Client: The target is DNA polymerase subunit beta, or possibly one domain of it. Its sequence: MEFLKEIYEERKRVFDNYIFYVRKIKENAKKVIGKDVKVFVFGSVLEDKFSIGLSDIDVAIVTKNEVKDKARLVEKILKGIDARNVFEIHLISEEKFNNWYKRFIKKLMEI
The starting binder is a 67-residue minibinder: SEELSEEEMEEALFEVMINLFAKRAKRNGGDKKLVKRDGRRLLRAAKGSPKMKRAAFRFMRRALARQ

Co-folded model of the target and the binder:
Amino acid sequence: MEFLKEIYEERKRVFDNYIFYVRKIKENAKKVIGKDVKVFVFGSVLEDKFSIGLSDIDVAIVTKNEVKDKARLVEKILKGIDARNVFEIHLISEEKFNNWYKRFIKKLMEI
Amino acid sequence: SEELSEEEMEEALFEVMINLFAKRAKRNGGDKKLVKRDGRRLLRAAKGSPKMKRAAFRFMRRALARQ
């Protein structure tokens, strides 16, 4: 269980300080996509119902217009982020975020 | 600032394992043989814990539903 314990401890450190990491993600997103992106946190981390081992931290990177090659852009945005595996990145247009994602979000925090 | 009991730590590590298996299943397109193998490993590790057994079954259902 030592391997799993190391993963748990790293995830706990990230969960305890996740705003710091999301701010870094936002700065990278501005460089990769553009300064007009908006970044939000949502999901179980805001509802105090998360599991350190099972949950991810949901991060919405909201762009004005739809972007292509989302997987490649997400990889570029996460480059150099040591704890990237804790975060679930949603790279979405403002239209889709407002019309689809918000229907299922109870709490939302802009970074 | 809080310490976990031995049982609570075992459950936390079990959840880490489920997370890792879920990501592996996603990378492999929900391969039925792999998911069933990993699910059996989780059931053995649950050691009669109803909570961990339910989590193992949930893993299998979700991973196989991607088929």
Where does the binder sit?

Consultant: Mostly along the target's first helix, with target L4, K5, I7 and Y8 facing the binder's own first helix. Binder A12, L13, V16 and M17 supply nonpolar contacts there. Binder E15 hydrogen-bonds to target S51, and the side chains of binder N19 and K23 hydrogen-bond to the backbone of target L54 and N85. Target R11, D56 and E88 add charge nearby. Everything here, structures and binding outcomes alike, is a computer estimate; none of it has been measured.

Client: Start with E15A, in the middle of binder helix 1. Does the variant show enhanced affinity over the parent sequence?

Consultant: No, predicted diminished. E15 hydrogen-bonds to target S51 and rests against G53. Alanine is small and nonpolar, so it probably cannot replace that polar contact. The variant's own placement is too uncertain to read.

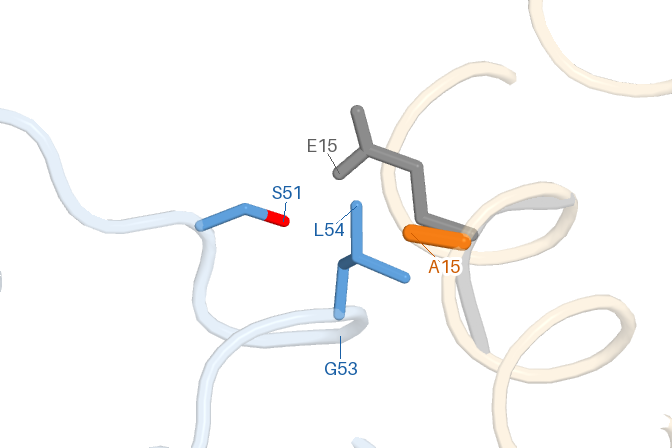
E15A laid onto the earlier design's pose, near target S51, G53 and L54; old side chain gray, new one orange, target blue. Here and below, any dashes link polar atoms that lie close in one sampled model; only those that persist from model to model count as bonds in the text.

Client: Next, L20F with K26H, both on helix 1. Is the pair likely to strengthen binding?

Consultant: No, it probably weakens it. L20 lightly touches target F3, L4 and I7, while K26 sits near E88. Histidine usually carries less positive charge than lysine, which may suit E88 less well. The new contacts are unclear, and the two mutations can't be separated.

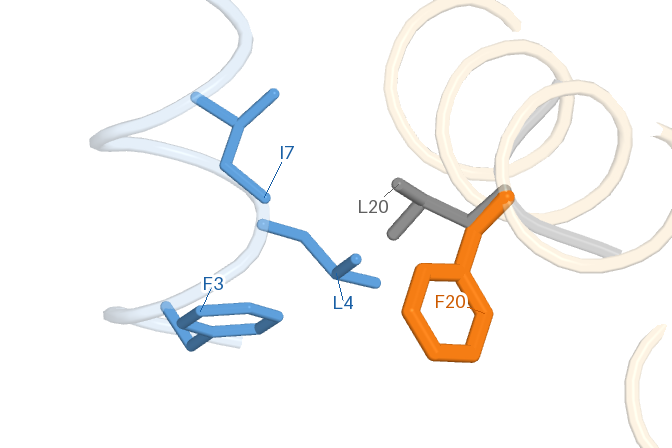
L20F beside target F3, L4 and I7.

Client: Sort R40K, on helix 2, into one of three bins: stronger binder, weaker binder, or no change.

Consultant: Stronger binder, by prediction, so K40 enters the parent sequence. Neither R40 nor K40 holds a steady target contact, and the charge is unchanged. Elsewhere, binder N19 gains a hydrogen bond to target D56, but K23 moves close to R11, a like charge. These contacts don't clearly explain the gain.

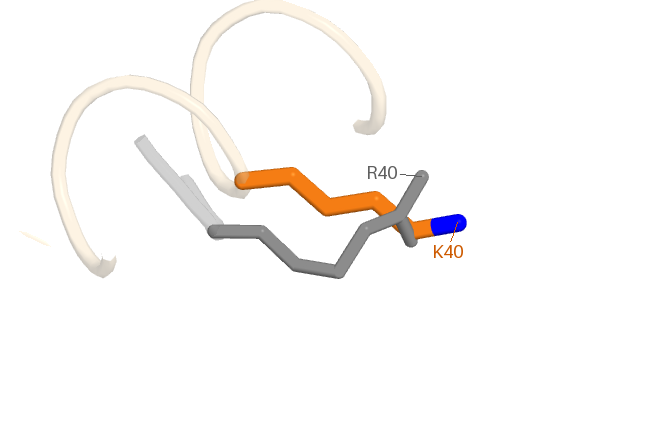
R40K, with no target residue close enough to be drawn.

Client: Four mutations on helix 1 now: L13V, E15D, M17Q and N19Q. How does this variant bind compared with the parent sequence?

Consultant: Much more weakly, the model predicts. In the parent, L13 lies against target L4 and K5, E15 bonds to S51, M17 grazes L4, and N19 bonds to D56 and the L54 backbone. Aspartate keeps E15's charge but is shorter, so it may not reach as well. No dependable new contacts emerge, and the blame can't be divided.

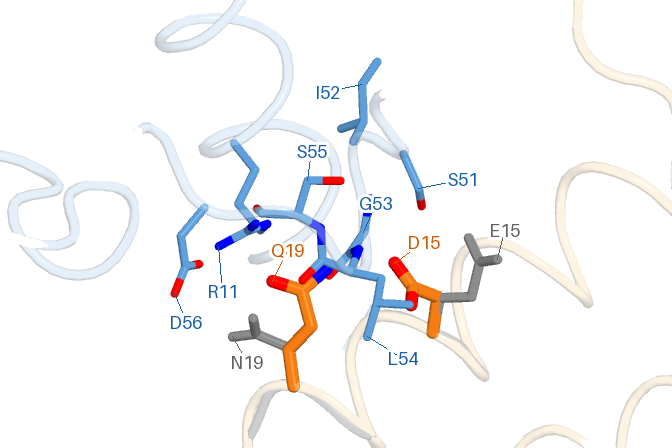
E15D and N19Q laid onto the earlier design's pose, near target R11, S51, G53, L54 and D56.

Client: Another four on the same helix: E15K, M17I, N19S and L20E. Is this variant a weaker or stronger partner for the target?

Consultant: Weaker, it appears from the prediction. K15 forms a salt bridge with target D56 but also crowds R11, a like charge. S19 gives up N19's hydrogen bonds and only brushes N85, I17 has no steady contact, and E20 loses L20's contact with I7. One new salt bridge probably doesn't repay those losses, though the whole pose also shifts.

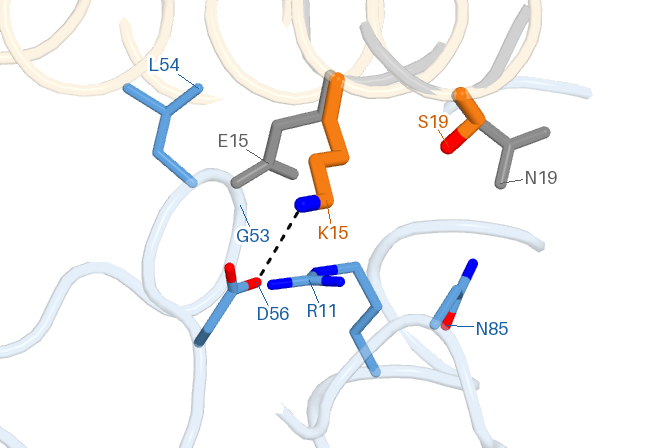
E15K and N19S, with the old binder laid onto the new pose, near target R11, G53, L54, D56 and N85.

Client: What happens to binding if we go with L4R, in the loop before helix 1, and I18V, on that helix?

Consultant: Binding is predicted to get weaker. Binder L4 covers target Y8, and I18 sits against L54. Arginine brings charge to a nonpolar contact, a plausible cost. Valine is a milder change, but the variant's placement is too unsure to weigh the two.

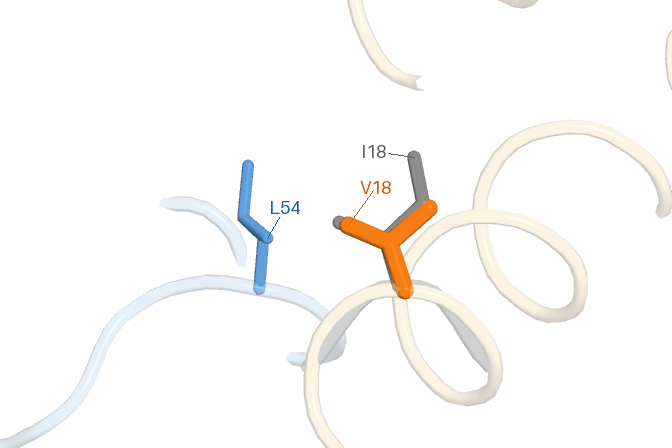
I18V beside target L54.

Client: Does the variant with L13I and V16H, both on helix 1, show enhanced affinity over the parent sequence?

Consultant: No, diminished, and by a wide margin in the predictions. L13 touches target L4 and K5; V16 nestles against I7, Y8 and G53. Histidine is more polar than valine and probably suits that largely nonpolar spot poorly. With no reliable new pose, L13I's share stays unknown.

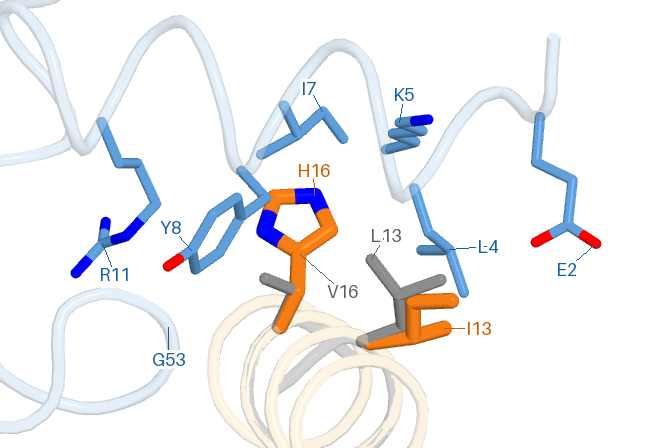
L13I and V16H laid onto the earlier design's pose, near target L4, K5, I7, Y8 and G53.

Client: Is N19S with L20F, neighbours on helix 1, likely to strengthen binding?

Consultant: No, it probably weakens it, and the predicted drop is large. N19 bonds to target D56 and the L54 backbone, while L20 meets I7. Serine is shorter than asparagine and may not reach the same partners. The modelled contacts are too uncertain to say what phenylalanine does.

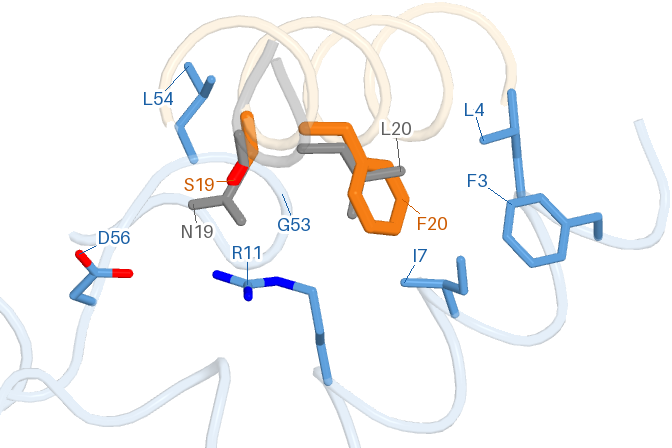
N19S and L20F near target F3, L4, I7, L54 and D56.

Client: Sort E2P, in the leading loop, with E10Q, on helix 1: stronger binder, weaker binder, or no change?

Consultant: Stronger binder, by prediction, and both mutations join K40 in the parent sequence. Neither position has a steady target contact before or after. Each mutation removes a negative charge, but the contacts don't show why that would help, or which one matters.

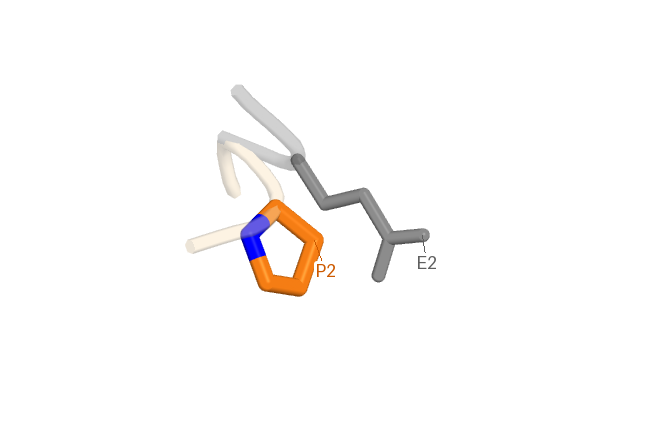
E2P, with no target residue close enough to be drawn.

Client: From that parent: S1N and L4Y in the loop, K23P and K26R on helix 1. How does the variant bind by comparison?

Consultant: Far more weakly, according to the model. S1 only grazes target K12, but L4 covers Y8, K23 pairs with D56 and bonds to the N85 backbone, and K26 pairs with E88. Proline has no charge or hydrogen-bonding side chain to stand in for K23, a likely part of the loss. The new pose is unreliable, so the other three can't be judged.

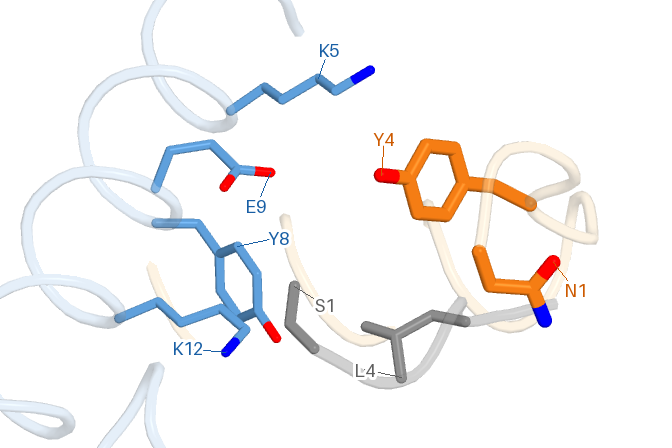
S1N and L4Y laid onto the earlier design's pose, near target K5, Y8, E9 and K12.

Client: Now S5T in the loop, F21L on helix 1, D31S in the loop after it, and M52R on helix 3. Is this variant a weaker or stronger partner?

Consultant: Stronger, it appears from the prediction, so all four enter the parent sequence. None of these positions steadily touches the target, before or after. The visible gains are elsewhere: binder K32 forms salt bridges with target D56 and E88, and K36's side chain hydrogen-bonds to the L54 backbone. That added charge pairing may explain the improvement, but no single mutation can claim it.

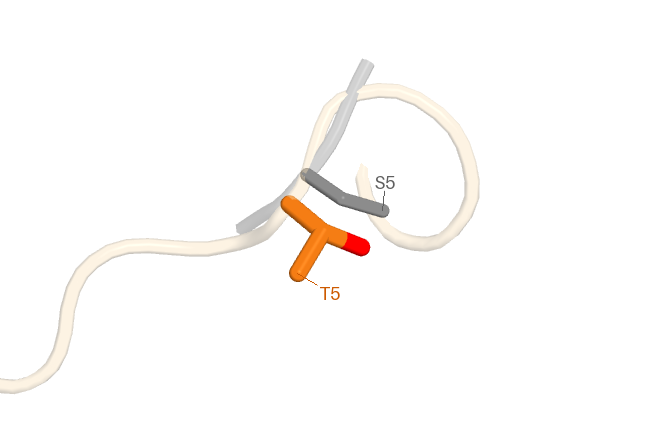
S5T, with no target residue close enough to be drawn.

Client: What happens to binding if we go with M9I and L20S on helix 1, plus K32Y and K36E on helix 2?

Consultant: It is predicted to get much weaker. M9 touches target Y8, L20 touches I7, K32 pairs with D56 and E88, and K36 pairs with D56 while bonding to the L54 backbone. K36E would put a negative charge where a positive one faces D56, probably unfavorable. The new placement is uncertain, and all four changes hit contact positions.

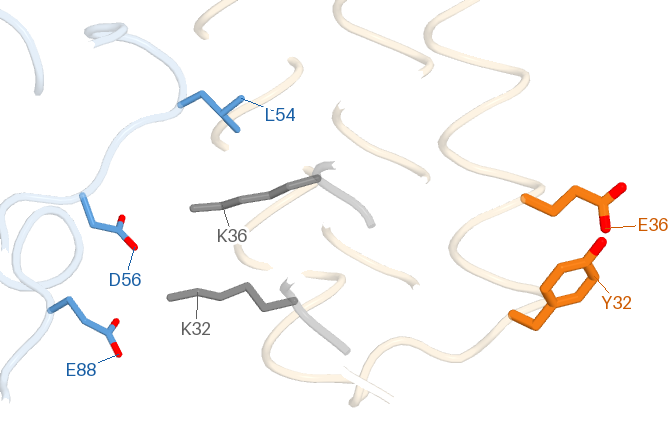
K32Y and K36E laid onto the earlier design's pose, near target L54, D56 and E88.

Client: Does a variant with E15K, V16I, L20F and K23Y, all on helix 1, show enhanced affinity over the parent sequence?

Consultant: No, diminished, with a large predicted drop. Much of the contact survives: I16 keeps V16's neighbours, F20 adds target F3 to I7, and Y23 bonds to D56 and the N85 backbone. But K15 loses the hydrogen bond to S51, and N19, itself unchanged, loses its contact with L54. Those lost polar contacts may outweigh the gains; no one mutation can be blamed.

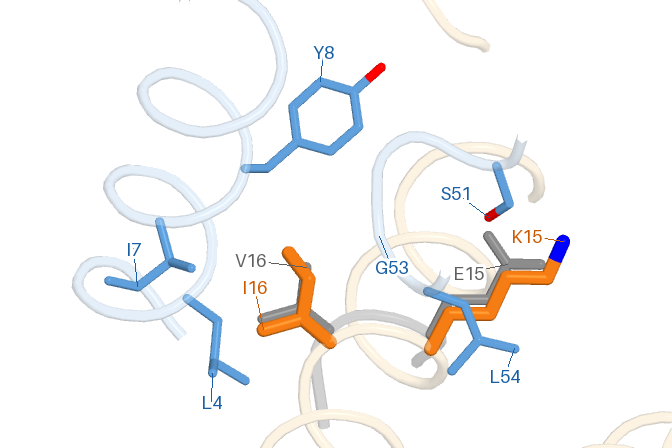
E15K and V16I near target I7, Y8, S51, G53 and L54.

Client: Is the combination of L13V, E15L and V16L on helix 1 with K36G on helix 2 likely to strengthen binding?

Consultant: No, it probably weakens it severely. L13 touches target M1, L4 and K5, V16 sits on I7, Y8 and G53, E15 bonds to S51, and K36 serves L54 and D56. Leucine at 15 and glycine at 36 both lack the polar groups those contacts use, a likely handicap. The modelled pose is too unsure to show more.

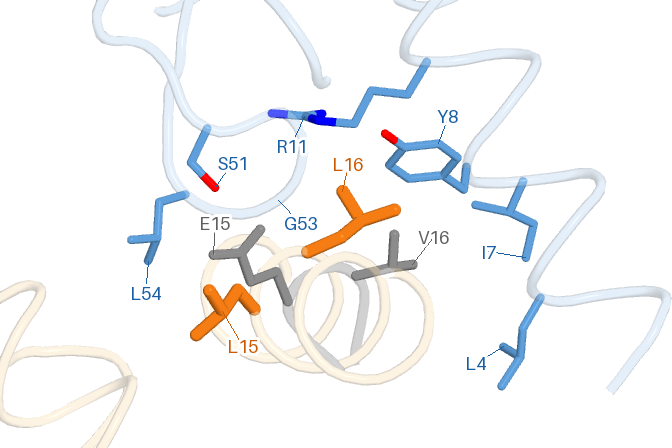
E15L and V16L near target I7, Y8, S51, G53 and L54.

Client: Sort R61I, on helix 3: stronger binder, weaker binder, or no change?

Consultant: No change, by prediction, so the parent sequence keeps R61. The arginine only grazes target M1, and isoleucine has no steady contact. There is probably little here to lose.

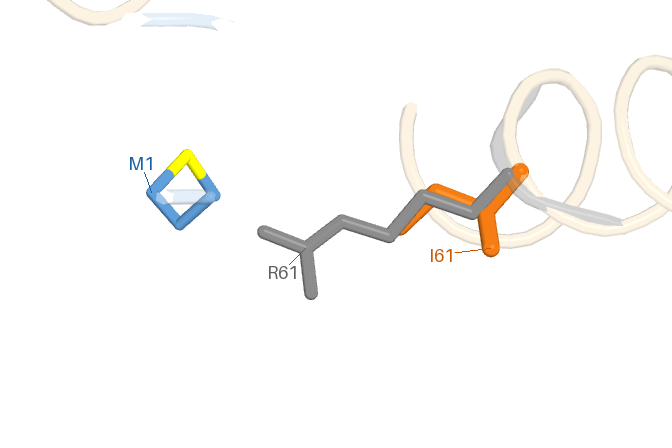
R61I near target M1.

Client: Describe how the variant with K26R, on helix 1, and K40S, on helix 2, binds compared with the parent sequence.

Consultant: Just about as the parent does, the model suggests, so neither mutation is carried forward. R26 keeps the salt bridge with target E88, as its matching positive charge would allow. K40 rests on L54 and S40 only skims it, apparently at little cost.

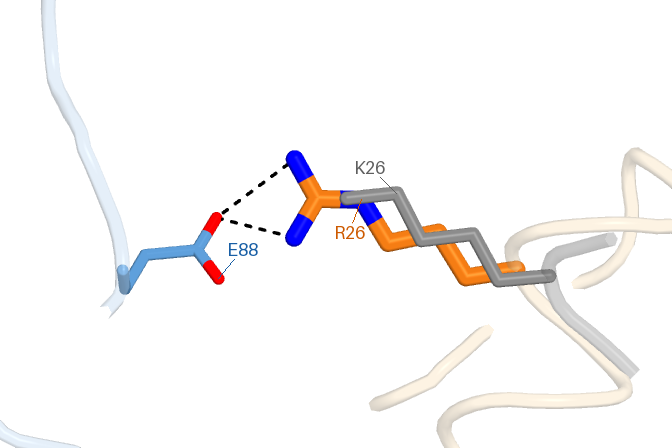
K26R beside target E88.

Client: And M9Q with I18V, both on helix 1: a weaker or stronger partner for the target?

Consultant: Weaker, it appears, and by a large predicted margin. V18 still touches target L54, but Q9 gives up M9's contact with Y8 for a slight one with K5. Swapping a nonpolar side chain for a polar one may be the larger cost, though the pair was not separated.

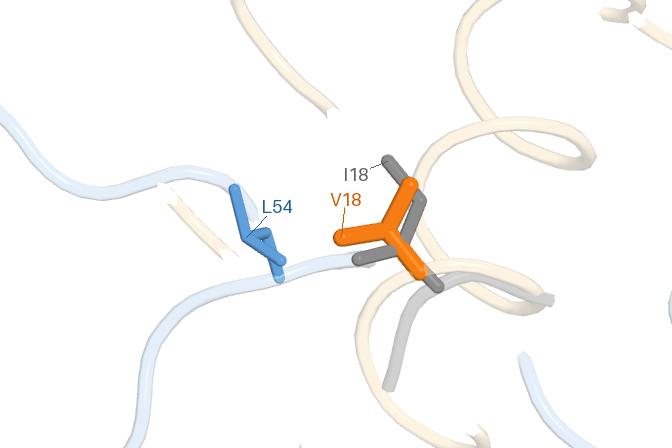
I18V beside target L54.

Client: Which design stands as the best, then?

Consultant: The parent sequence carrying E2P, S5T, E10Q, F21L, D31S, R40K and M52R, predicted to bind far better than the start: SPELTEEEMQEALFEVMINLLAKRAKRNGGSKKLVKRDGKRLLRAAKGSPKRKRAAFRFMRRALARQ

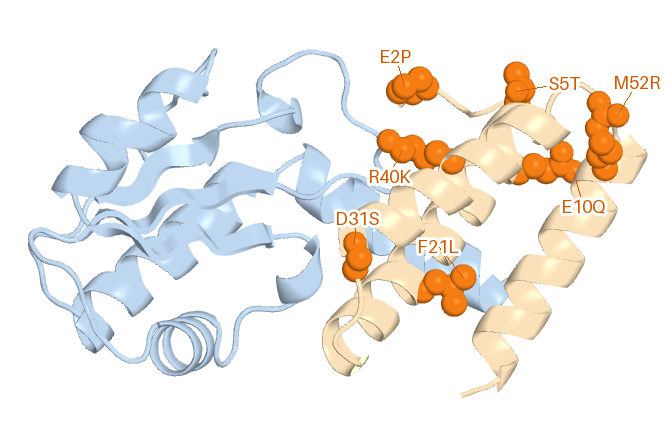
The whole final complex, target pale blue and binder pale orange, with side chains that differ from the start as orange spheres.

Client: So what does this target want from a binder?

Consultant: The predictions favor a nonpolar stripe on helix 1. Binder L13, V16, M17 and L20 cover target L4 and I7, while L4, M9 and A12 join V16 around Y8. Polar or charged replacements in this stripe always come with losses, but so do close nonpolar swaps, always alongside other mutations, so the fit may be exacting.

Beside the stripe, keep E15 for target S51; E15A alone weakens the prediction, and every other replacement tried there sits in a weaker variant. Keep N19 for the L54 backbone, since serine and glutamine appear only in losing combinations. I18 also meets L54, but the cost of valine there is unresolved.

Around target D56 and E88, favor positive side chains: K26, K32 and K36. Arginine seems acceptable at 26. K23 is worth keeping for the N85 backbone, despite its closeness to R11. Avoid placing negative charge opposite D56 or more positive charge beside R11.

Positions with little or no target contact leave more freedom. The predicted gains all come from changes there, for reasons the contacts only partly explain.